Designing a nanobody against a Mammaliicoccus thioredoxin family protein

The target is a thioredoxin family protein from Mammaliicoccus, possibly a single domain of it. The binder is a 123-residue nanobody.

Target sequence: MTKNLLFGSPTCQPCKALKEKLVDLGYEFEYVDCAETPDMAAKYGVMSTPTLIKVDENGATIKRVTGQGAAFAMAQEDK

Starting nanobody: QVQLVESGGGLAQAGGSLRLSCAASGRTLSDYVVAWFRQPPGKEREFVAAGLWILGRTYYADSVKGRFTISRDNAKNTVYLQMNSLKPEDTAVYYCAARDYSYYGGSEEDTYWGQGTQVTVSS

Structure prediction before any mutation:
Amino acid sequence: MTKNLLFGSPTCQPCKALKEKLVDLGYEFEYVDCAETPDMAAKYGVMSTPTLIKVDENGATIKRVTGQGAAFAMAQEDK
Amino acid sequence: QVQLVESGGGLAQAGGSLRLSCAASGRTLSDYVVAWFRQPPGKEREFVAAGLWILGRTYYADSVKGRFTISRDNAKNTVYLQMNSLKPEDTAVYYCAARDYSYYGGSEEDTYWGQGTQVTVSS
Repeated sequence: MTKNLLFGSPTCQPCKALKEKLVDLGYEFEYVDCAETPDMAAKYGVMSTPTLIKVDENGATIKRVTGQGAAFAMAQEDK
Repeated sequence: QVQLVESGGGLAQAGGSLRLSCAASGRTLSDYVVAWFRQPPGKEREFVAAGLWILGRTYYADSVKGRFTISRDNAKNTVYLQMNSLKPEDTAVYYCAARDYSYYGGSEEDTYWGQGTQVTVSS
């Protein structure tokens, strides 16, 4: 079973907008707050937000994109 | 402002070793997450390793785990990537990146990148 991780932060306005758009799209994801869990962000090499990462059962990266536009496009194709 | 300069790249034989350096100026790296990325020819930039030094943790991509080690020297304000057991598929331009630990994951403008150093591994 794969899982989608959306990395964001409390001060990231594009992250808030993207989160709402993904919910409206019906895209399933887990939101990861980089300020709350910086070790999760470091583990996946998330250097900027938003970043959307699809992972496998073991947490290995299948696909990743950075930026609101690229992340929304990835989610649309993955729907 | 943080400026990052990578060095230590070059030509290596398969099975060999190289040590990359990421020297910082402007601000100390002690409060930063520092990561190495690489861009192989004709491919997208990919994550290699990260150091979250304030928590004493390091992370590695599966493709390099056991072969590469990230470390730092605070006195020199420098982060290293020791690359052992090199393979031709490690050929890439290697970049270091740094981001403030307290605001990890903000906008792209808050991440500092180096110019890159070429690593070429021949059989």

The site covers a target helix bearing Pro38, Asp39, Ala41, Ala42, Lys43 and Tyr44, the following loop from Gly45 to Thr49, and nearby Ser9, Thr11 and Cys34. Numbering is sequential along each chain, not by an antibody scheme. All structures and outcomes here are predictions from modelling, untested by experiment.

Each variant carries replacements in the nanobody and is compared with the running best, initially the starting design.

Q: Binder Ala50 in CDR2 rests on target Ala42, Tyr59 in CDR2 on target Ala42 and Lys43, and Ala97 in CDR3 on target Met47. What does A50V/Y59R/A97V do?

A: It ranks far lower, with no reliable pose. The valines may crowd the interface, or arginine may be repelled by target Lys43, but these effects cannot be separated.

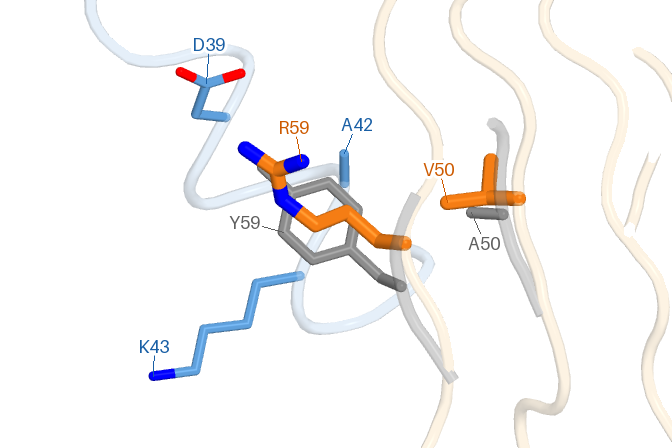
Y59R and A50V beside target Asp39, Ala42 and Lys43, with old side chains gray, new ones orange and target residues blue. Throughout, dashed lines are the polar contacts of just the one model drawn; the text counts only contacts that most of the models share.

Q: Binder Gly105 in CDR3 hydrogen-bonds through its backbone to target Thr49. How does G105N fare?

A: Predicted binding is essentially unchanged, and the starting design stays. Asparagine loses that bond and only grazes target Ser9, Thr11 and Cys12, so the bond seems dispensable here.

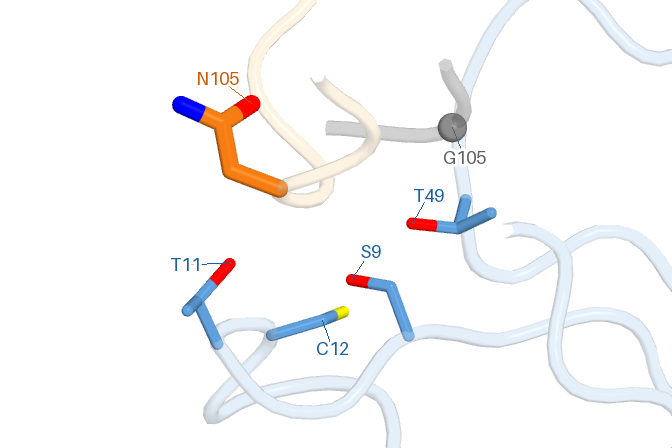
G105N near target Ser9, Thr11, Cys12 and Thr49, with the old binder laid onto the new pose.

Q: What happens when A50D puts a charge where binder Ala50 meets target Ala42?

A: The variant ranks about level and is not kept. Aspartate still lies against target Ala42. Binder Tyr104 gains contacts with target Ser9 and Cys34 while other CDR3 contacts disappear, perhaps an even trade.

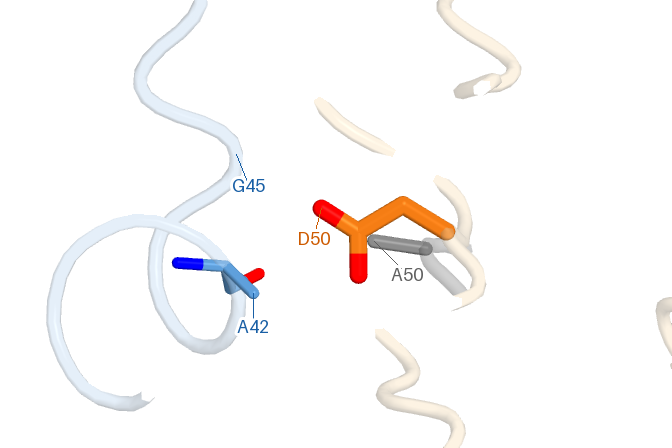
A50D beside target Ala42 and Gly45.

Q: In CDR3, binder Ala98 brushes target Met47, Arg99 lies against it and bonds to its backbone, and Gly105 bonds to target Thr49. What comes of A98W/R99I/G105Y?

A: Predicted binding is reduced, and the pose is uncertain. Two large new rings may disturb the loop, though no single replacement can be blamed.

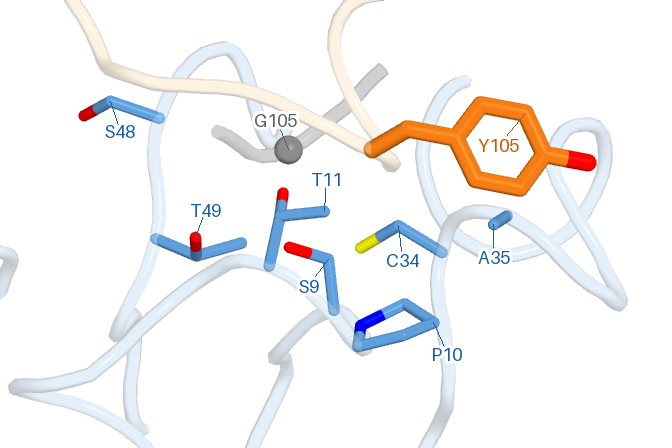
G105Y near target Ser9, Thr11, Cys34 and Thr49, with the variant laid onto the earlier pose.

Q: Binder Ala35 in CDR1 touches target Met47, Tyr59 touches target Ala42 and Lys43, and in CDR3 Tyr101 touches target Pro38 while Ser107 has no steady partner. How does A35R/Y59F/Y101K/S107A rank?

A: Far lower, with no dependable placement on the target. Putting long, charged side chains at nonpolar contacts is one plausible cause.

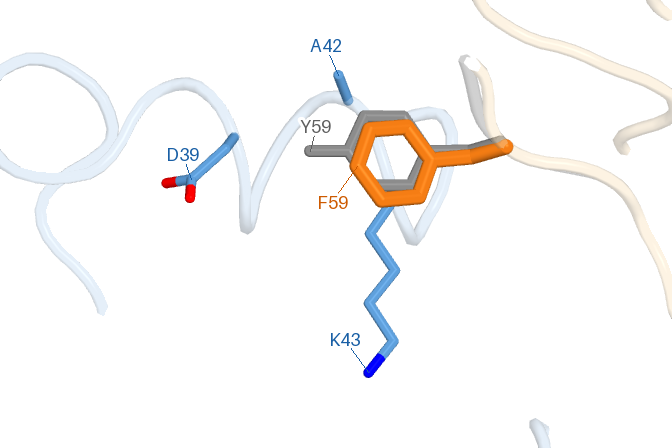
Y59F near target Asp39, Ala42 and Lys43, with the variant laid onto the earlier pose.

Q: Binder Arg99 lies against target Met47 and hydrogen-bonds to its backbone. What does R99V do alone?

A: Predicted binding is greatly improved, and this becomes the running best. Valine keeps the packing without the bond. Binder Leu52 now reaches target Pro38, and Tyr59 bonds to target Asp39, although Thr111 loses its bond to the target Met47 backbone. A compact, uncharged side chain probably suits the greasy methionine and lets the nanobody settle better.

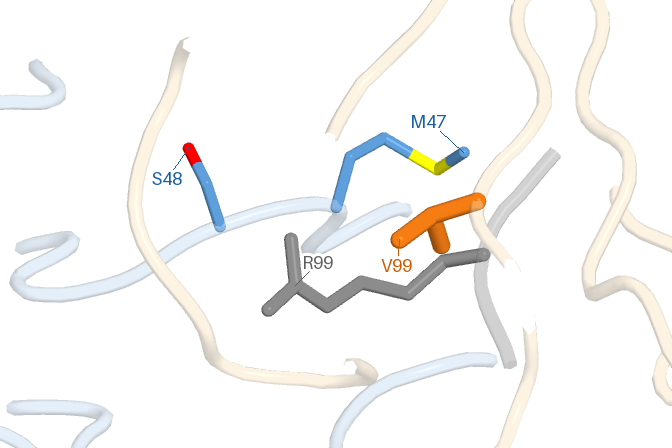
R99V beside target Met47 and Ser48.

Q: Binder Tyr104 in CDR3 now contacts target Pro38, Ala41, Val46 and Met47, and bonds to the backbone of target Ala42 and Val46. What is the effect of Y104F?

A: It ranks lower. The ring stays in much the same place but loses those hydrogen bonds, suggesting that the hydroxyl is useful in this arrangement.

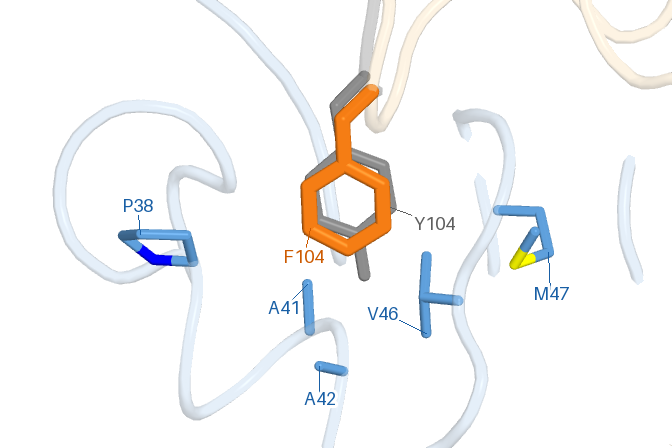
Y104F among target Pro38, Ala41, Ala42, Val46 and Met47.

Q: Binder Tyr59 bonds to target Asp39, Tyr101 rests on target Pro38, and Gly106 in CDR3 shares a backbone bond with target Thr49. How does Y59F/Y101M/G106A compare?

A: The combination is computed to be unfavorable. Phenylalanine and methionine preserve the packing, but the hydrogen bonds from positions 59 and 106 vanish. Binder Gly105 picks up a backbone bond to target Thr49, apparently without making up the loss.

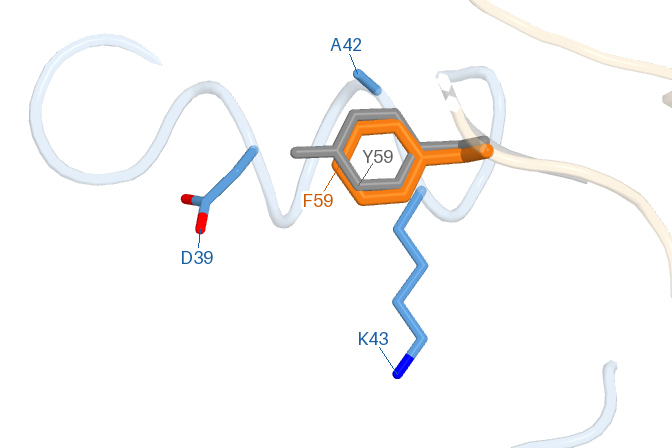
Y59F beside target Asp39, Ala42 and Lys43.

Q: Binder Tyr104 sits between target Pro38 and Met47, Gly106 bonds to target Thr49, and Glu108 in CDR3 touches target Thr66. What follows from Y104Q/G106T/E108K?

A: Predicted binding is reduced. The pose shifts, glutamine and lysine find no steady partners, and threonine merely skims target Ser9 and Thr11. Losing the aromatic ring probably contributes.

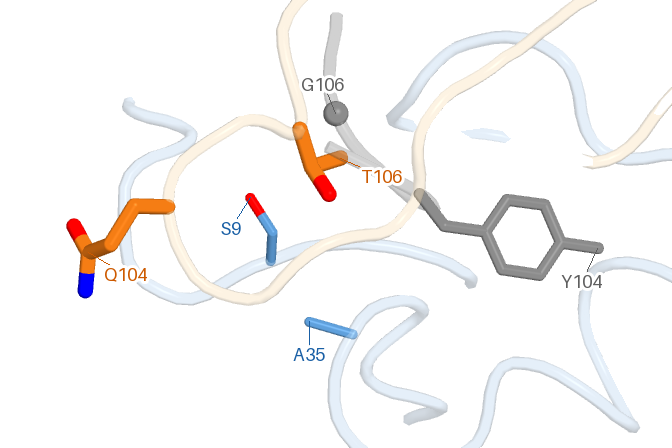
Y104Q and G106T near target Ser9 and Ala35, with the old binder laid onto the new pose.

Q: Binder Ala97 lightly touches target Met47, Gly105 bonds through its backbone to target Ser9 and Thr49, and Gly106 to target Thr49. Where does A97G/G105F/G106N rank?

A: About level, so R99V remains the running best. Phenylalanine keeps the bond to target Ser9 and lies against target Cys34, Ser48 and Thr49. That packing may offset the lost bonds to target Thr49 and Asp39.

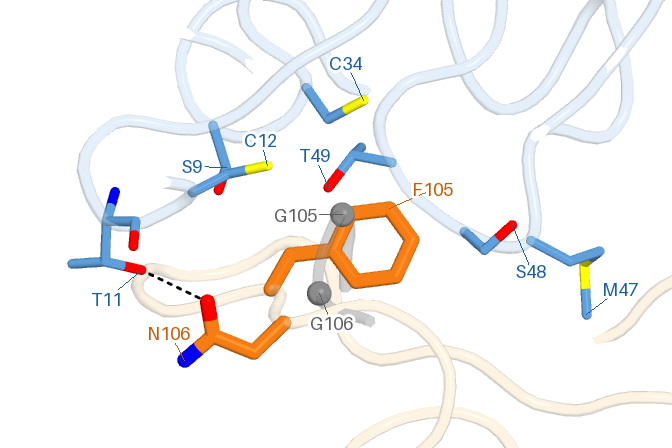
G105F and G106N near target Ser9, Thr11, Cys34, Ser48 and Thr49.

Q: What does G105S do alone, given binder Gly105's backbone bonds to target Ser9 and Thr49?

A: The variant ranks lower. Serine loses both bonds, and binder Tyr104 leaves target Pro38. The loop seems to rearrange at a cost in this background.

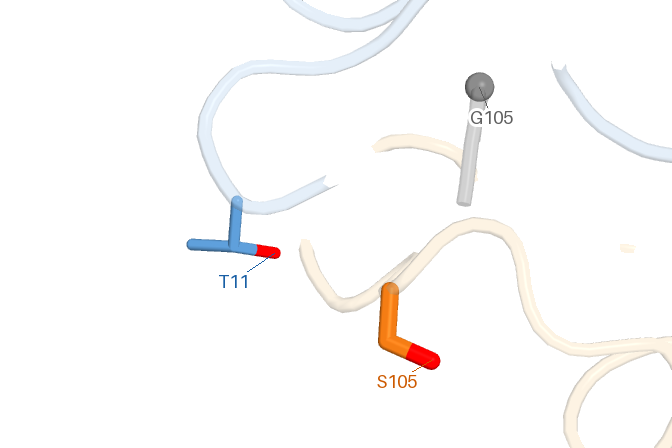
G105S near target Thr11, with the old binder laid onto the new pose.

Q: Binder Arg57 in CDR2 forms a salt bridge with target Asp39. What happens with R57E?

A: The reversal is computed to be unfavorable. Glutamate makes no steady contact, and binder Tyr59 also loses its bond to target Asp39. That acidic residue likely prefers a positive neighbor.

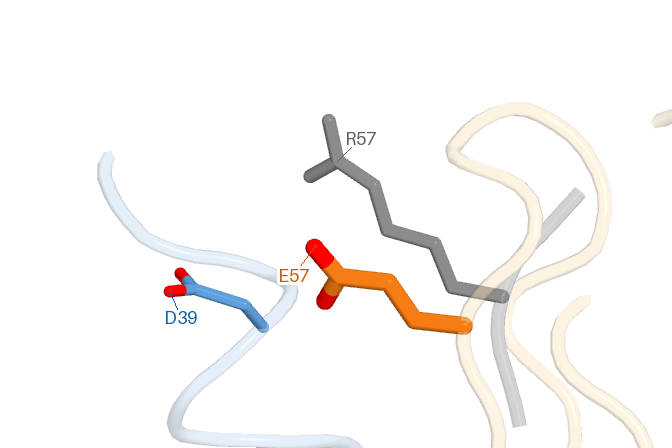
R57E near target Asp39.

Q: Binder Leu52 in CDR2 covers target Pro38, Asp39 and Ala42, Tyr59 bonds to target Asp39, and Ala97 and Val99 adjoin target Met47. What does L52Q/Y59F/A97D/V99L do?

A: Predicted binding is sharply reduced, and no trustworthy pose emerges. Polar groups at largely nonpolar contacts, especially an acid beside methionine, could be responsible.

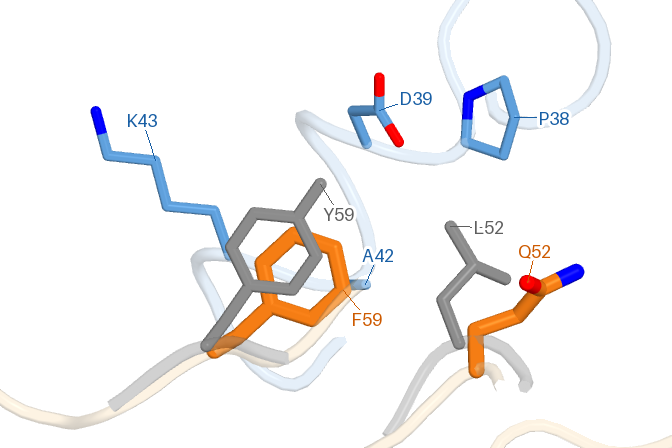
Y59F and L52Q near target Pro38, Asp39, Ala42 and Lys43, with the variant laid onto the earlier pose.

Q: Binder Leu52 and Tyr59 lie along the target helix, while Leu55 in CDR2 grazes target Pro38 and Asp39. How does L52T/L55V/Y59V fare?

A: It ranks far lower and cannot be placed with confidence. All three side chains shrink, which may leave the helix poorly covered.

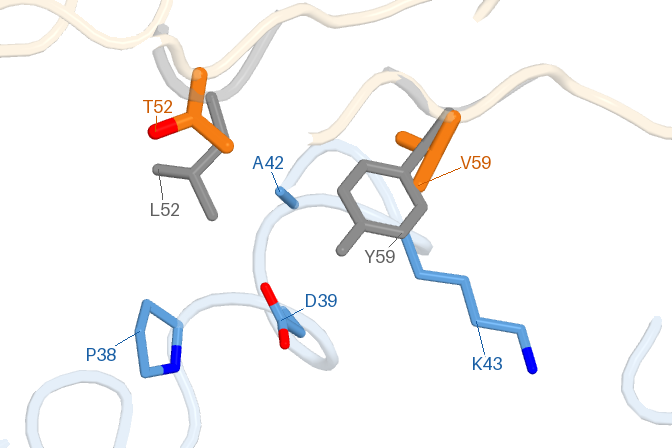
Y59V and L52T near target Pro38, Asp39, Ala42 and Lys43, with the variant laid onto the earlier pose.

Q: Binder Leu52 and Leu55 face target Pro38 and Asp39, Val99 meets target Met47, and Gly105 bonds to target Ser9 and Thr49. What about L52K/L55I/V99L/G105A?

A: This set is computed to be strongly unfavorable, with an unresolved pose. Every variant replacing binder Leu52 has fared badly, hinting that leucine matters there, although it is never changed alone.

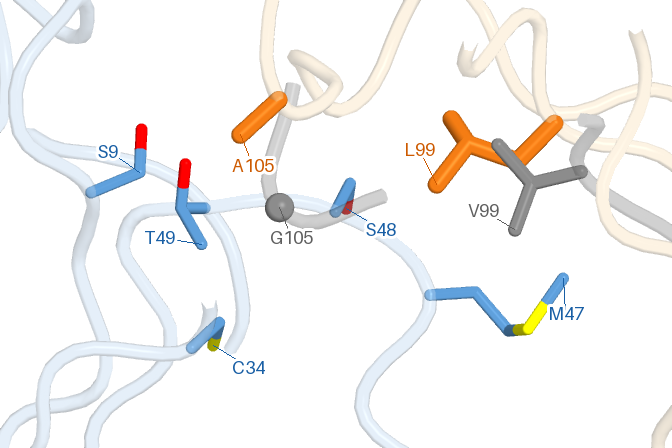
G105A and V99L near target Ser9, Cys34, Met47, Ser48 and Thr49.

Q: How does G105I rank, with a branched side chain where binder Gly105 bonds to target Ser9 and Thr49?

A: Lower. Both backbone bonds survive and isoleucine reaches target Thr11, but binder Tyr104 loses target Pro38, Ala41 and its bond to Ala42. The cost may come from displacing that neighbor.

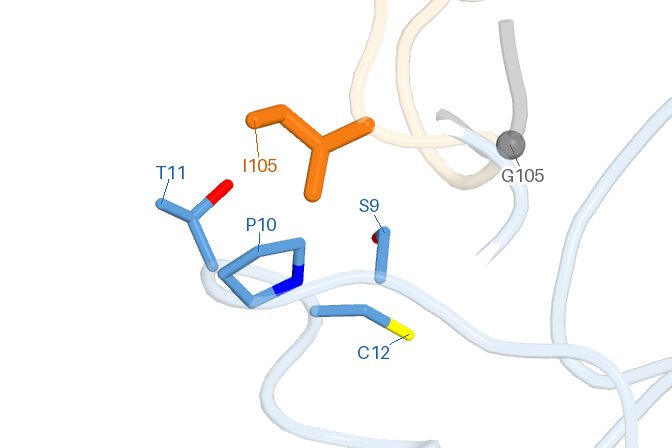
G105I near target Ser9, Pro10, Thr11 and Cys12, with the old binder laid onto the new pose.

Q: Binder Val33 in CDR1 brushes target Met47, Leu55 grazes target Pro38 and Asp39, and Tyr104 bonds to the backbone of target Ala42 and Val46. What does V33M/L55R/Y104F do?

A: Predicted binding is improved, and these replacements join R99V in the running best. Methionine spans target Ala42 and Met47, while arginine rests on target Pro38 and forms a salt bridge with Asp39. Phenylalanine lies against target Cys34, Met47, Ser48 and Thr49, and binder Tyr101 bonds to the target Ala41 backbone. Since Y104F alone ranks lower, the gain presumably depends on its companions.

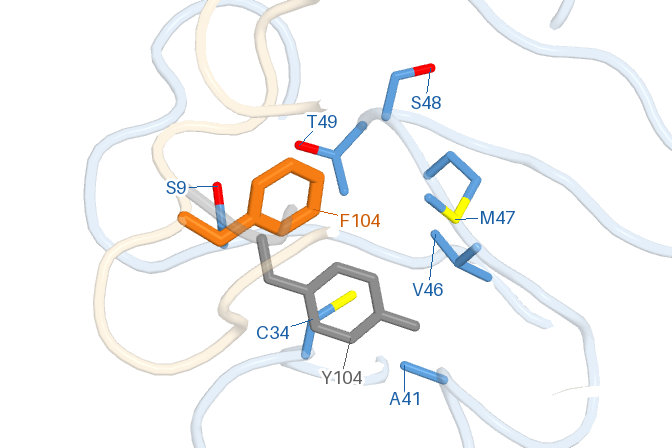
Y104F near target Cys34, Ala41, Val46, Met47, Ser48 and Thr49.

Q: Binder Asp31 in CDR1 and Ser102 and Ser107 in CDR3 have no steady partners, while Gly105 bonds to target Ser9. What comes of D31T/S102G/G105S/S107Y?

A: The variant ranks higher and is kept. Threonine and glycine make no steady contact, serine only skims target Ser9, and tyrosine brushes target Thr11 and Ser48. These contacts do not explain the gain, and G105S ranked lower when tried alone in an earlier background.

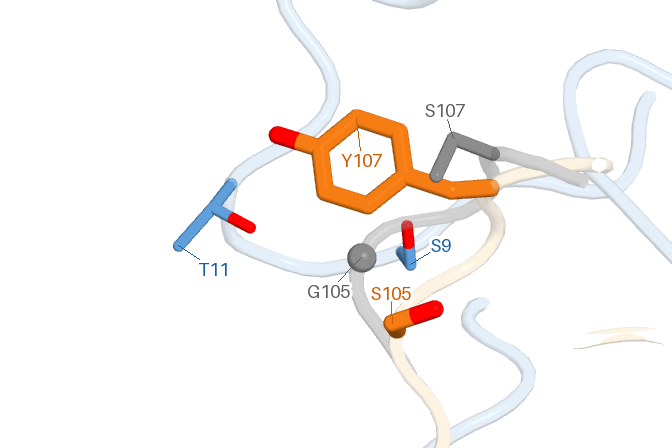
G105S and S107Y near target Ser9 and Thr11.

The overall best carries D31T/V33M/L55R/R99V/S102G/Y104F/G105S/S107Y. It ranks far higher than the start, and its modelled interface is confident.

Final nanobody: QVQLVESGGGLAQAGGSLRLSCAASGRTLSTYMVAWFRQPPGKEREFVAAGLWIRGRTYYADSVKGRFTISRDNAKNTVYLQMNSLKPEDTAVYYCAAVDYGYFSGYEEDTYWGQGTQVTVSS

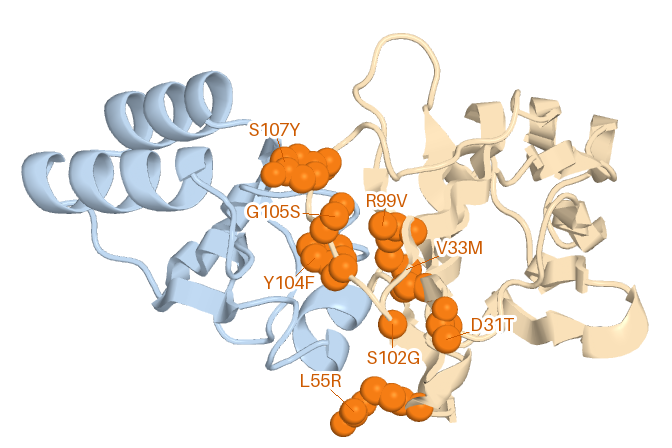
The final complex, with the target pale blue, the binder pale orange and side chains that differ from the start as orange spheres.

The predictions favor a largely nonpolar surround for target Met47, supplied by binder Phe37, Ala97, Val99, Phe104, Thr111 and Trp113. Valine in place of arginine at 99 is the clearest single gain. Along the target helix, they favor hydrophobic or aromatic side chains at binder Met33, Phe47, Leu52 and Tyr59, with an arginine, finally Arg55, facing target Asp39.

In CDR3, they favor a tyrosine that bonds to the target backbone around Ala41 to Val46, a role held finally by binder Tyr101. An aromatic ring at 104 and the backbone bond from Gly106 to target Thr49 complete that edge, while the choice at 105 depends on context.

They disfavor an acid at binder position 57, near target Asp39. Less certainly, because the evidence comes from combined replacements, they argue against new charges beside target Met47 and against shrinking binder Leu52 and Tyr59 or making them more polar.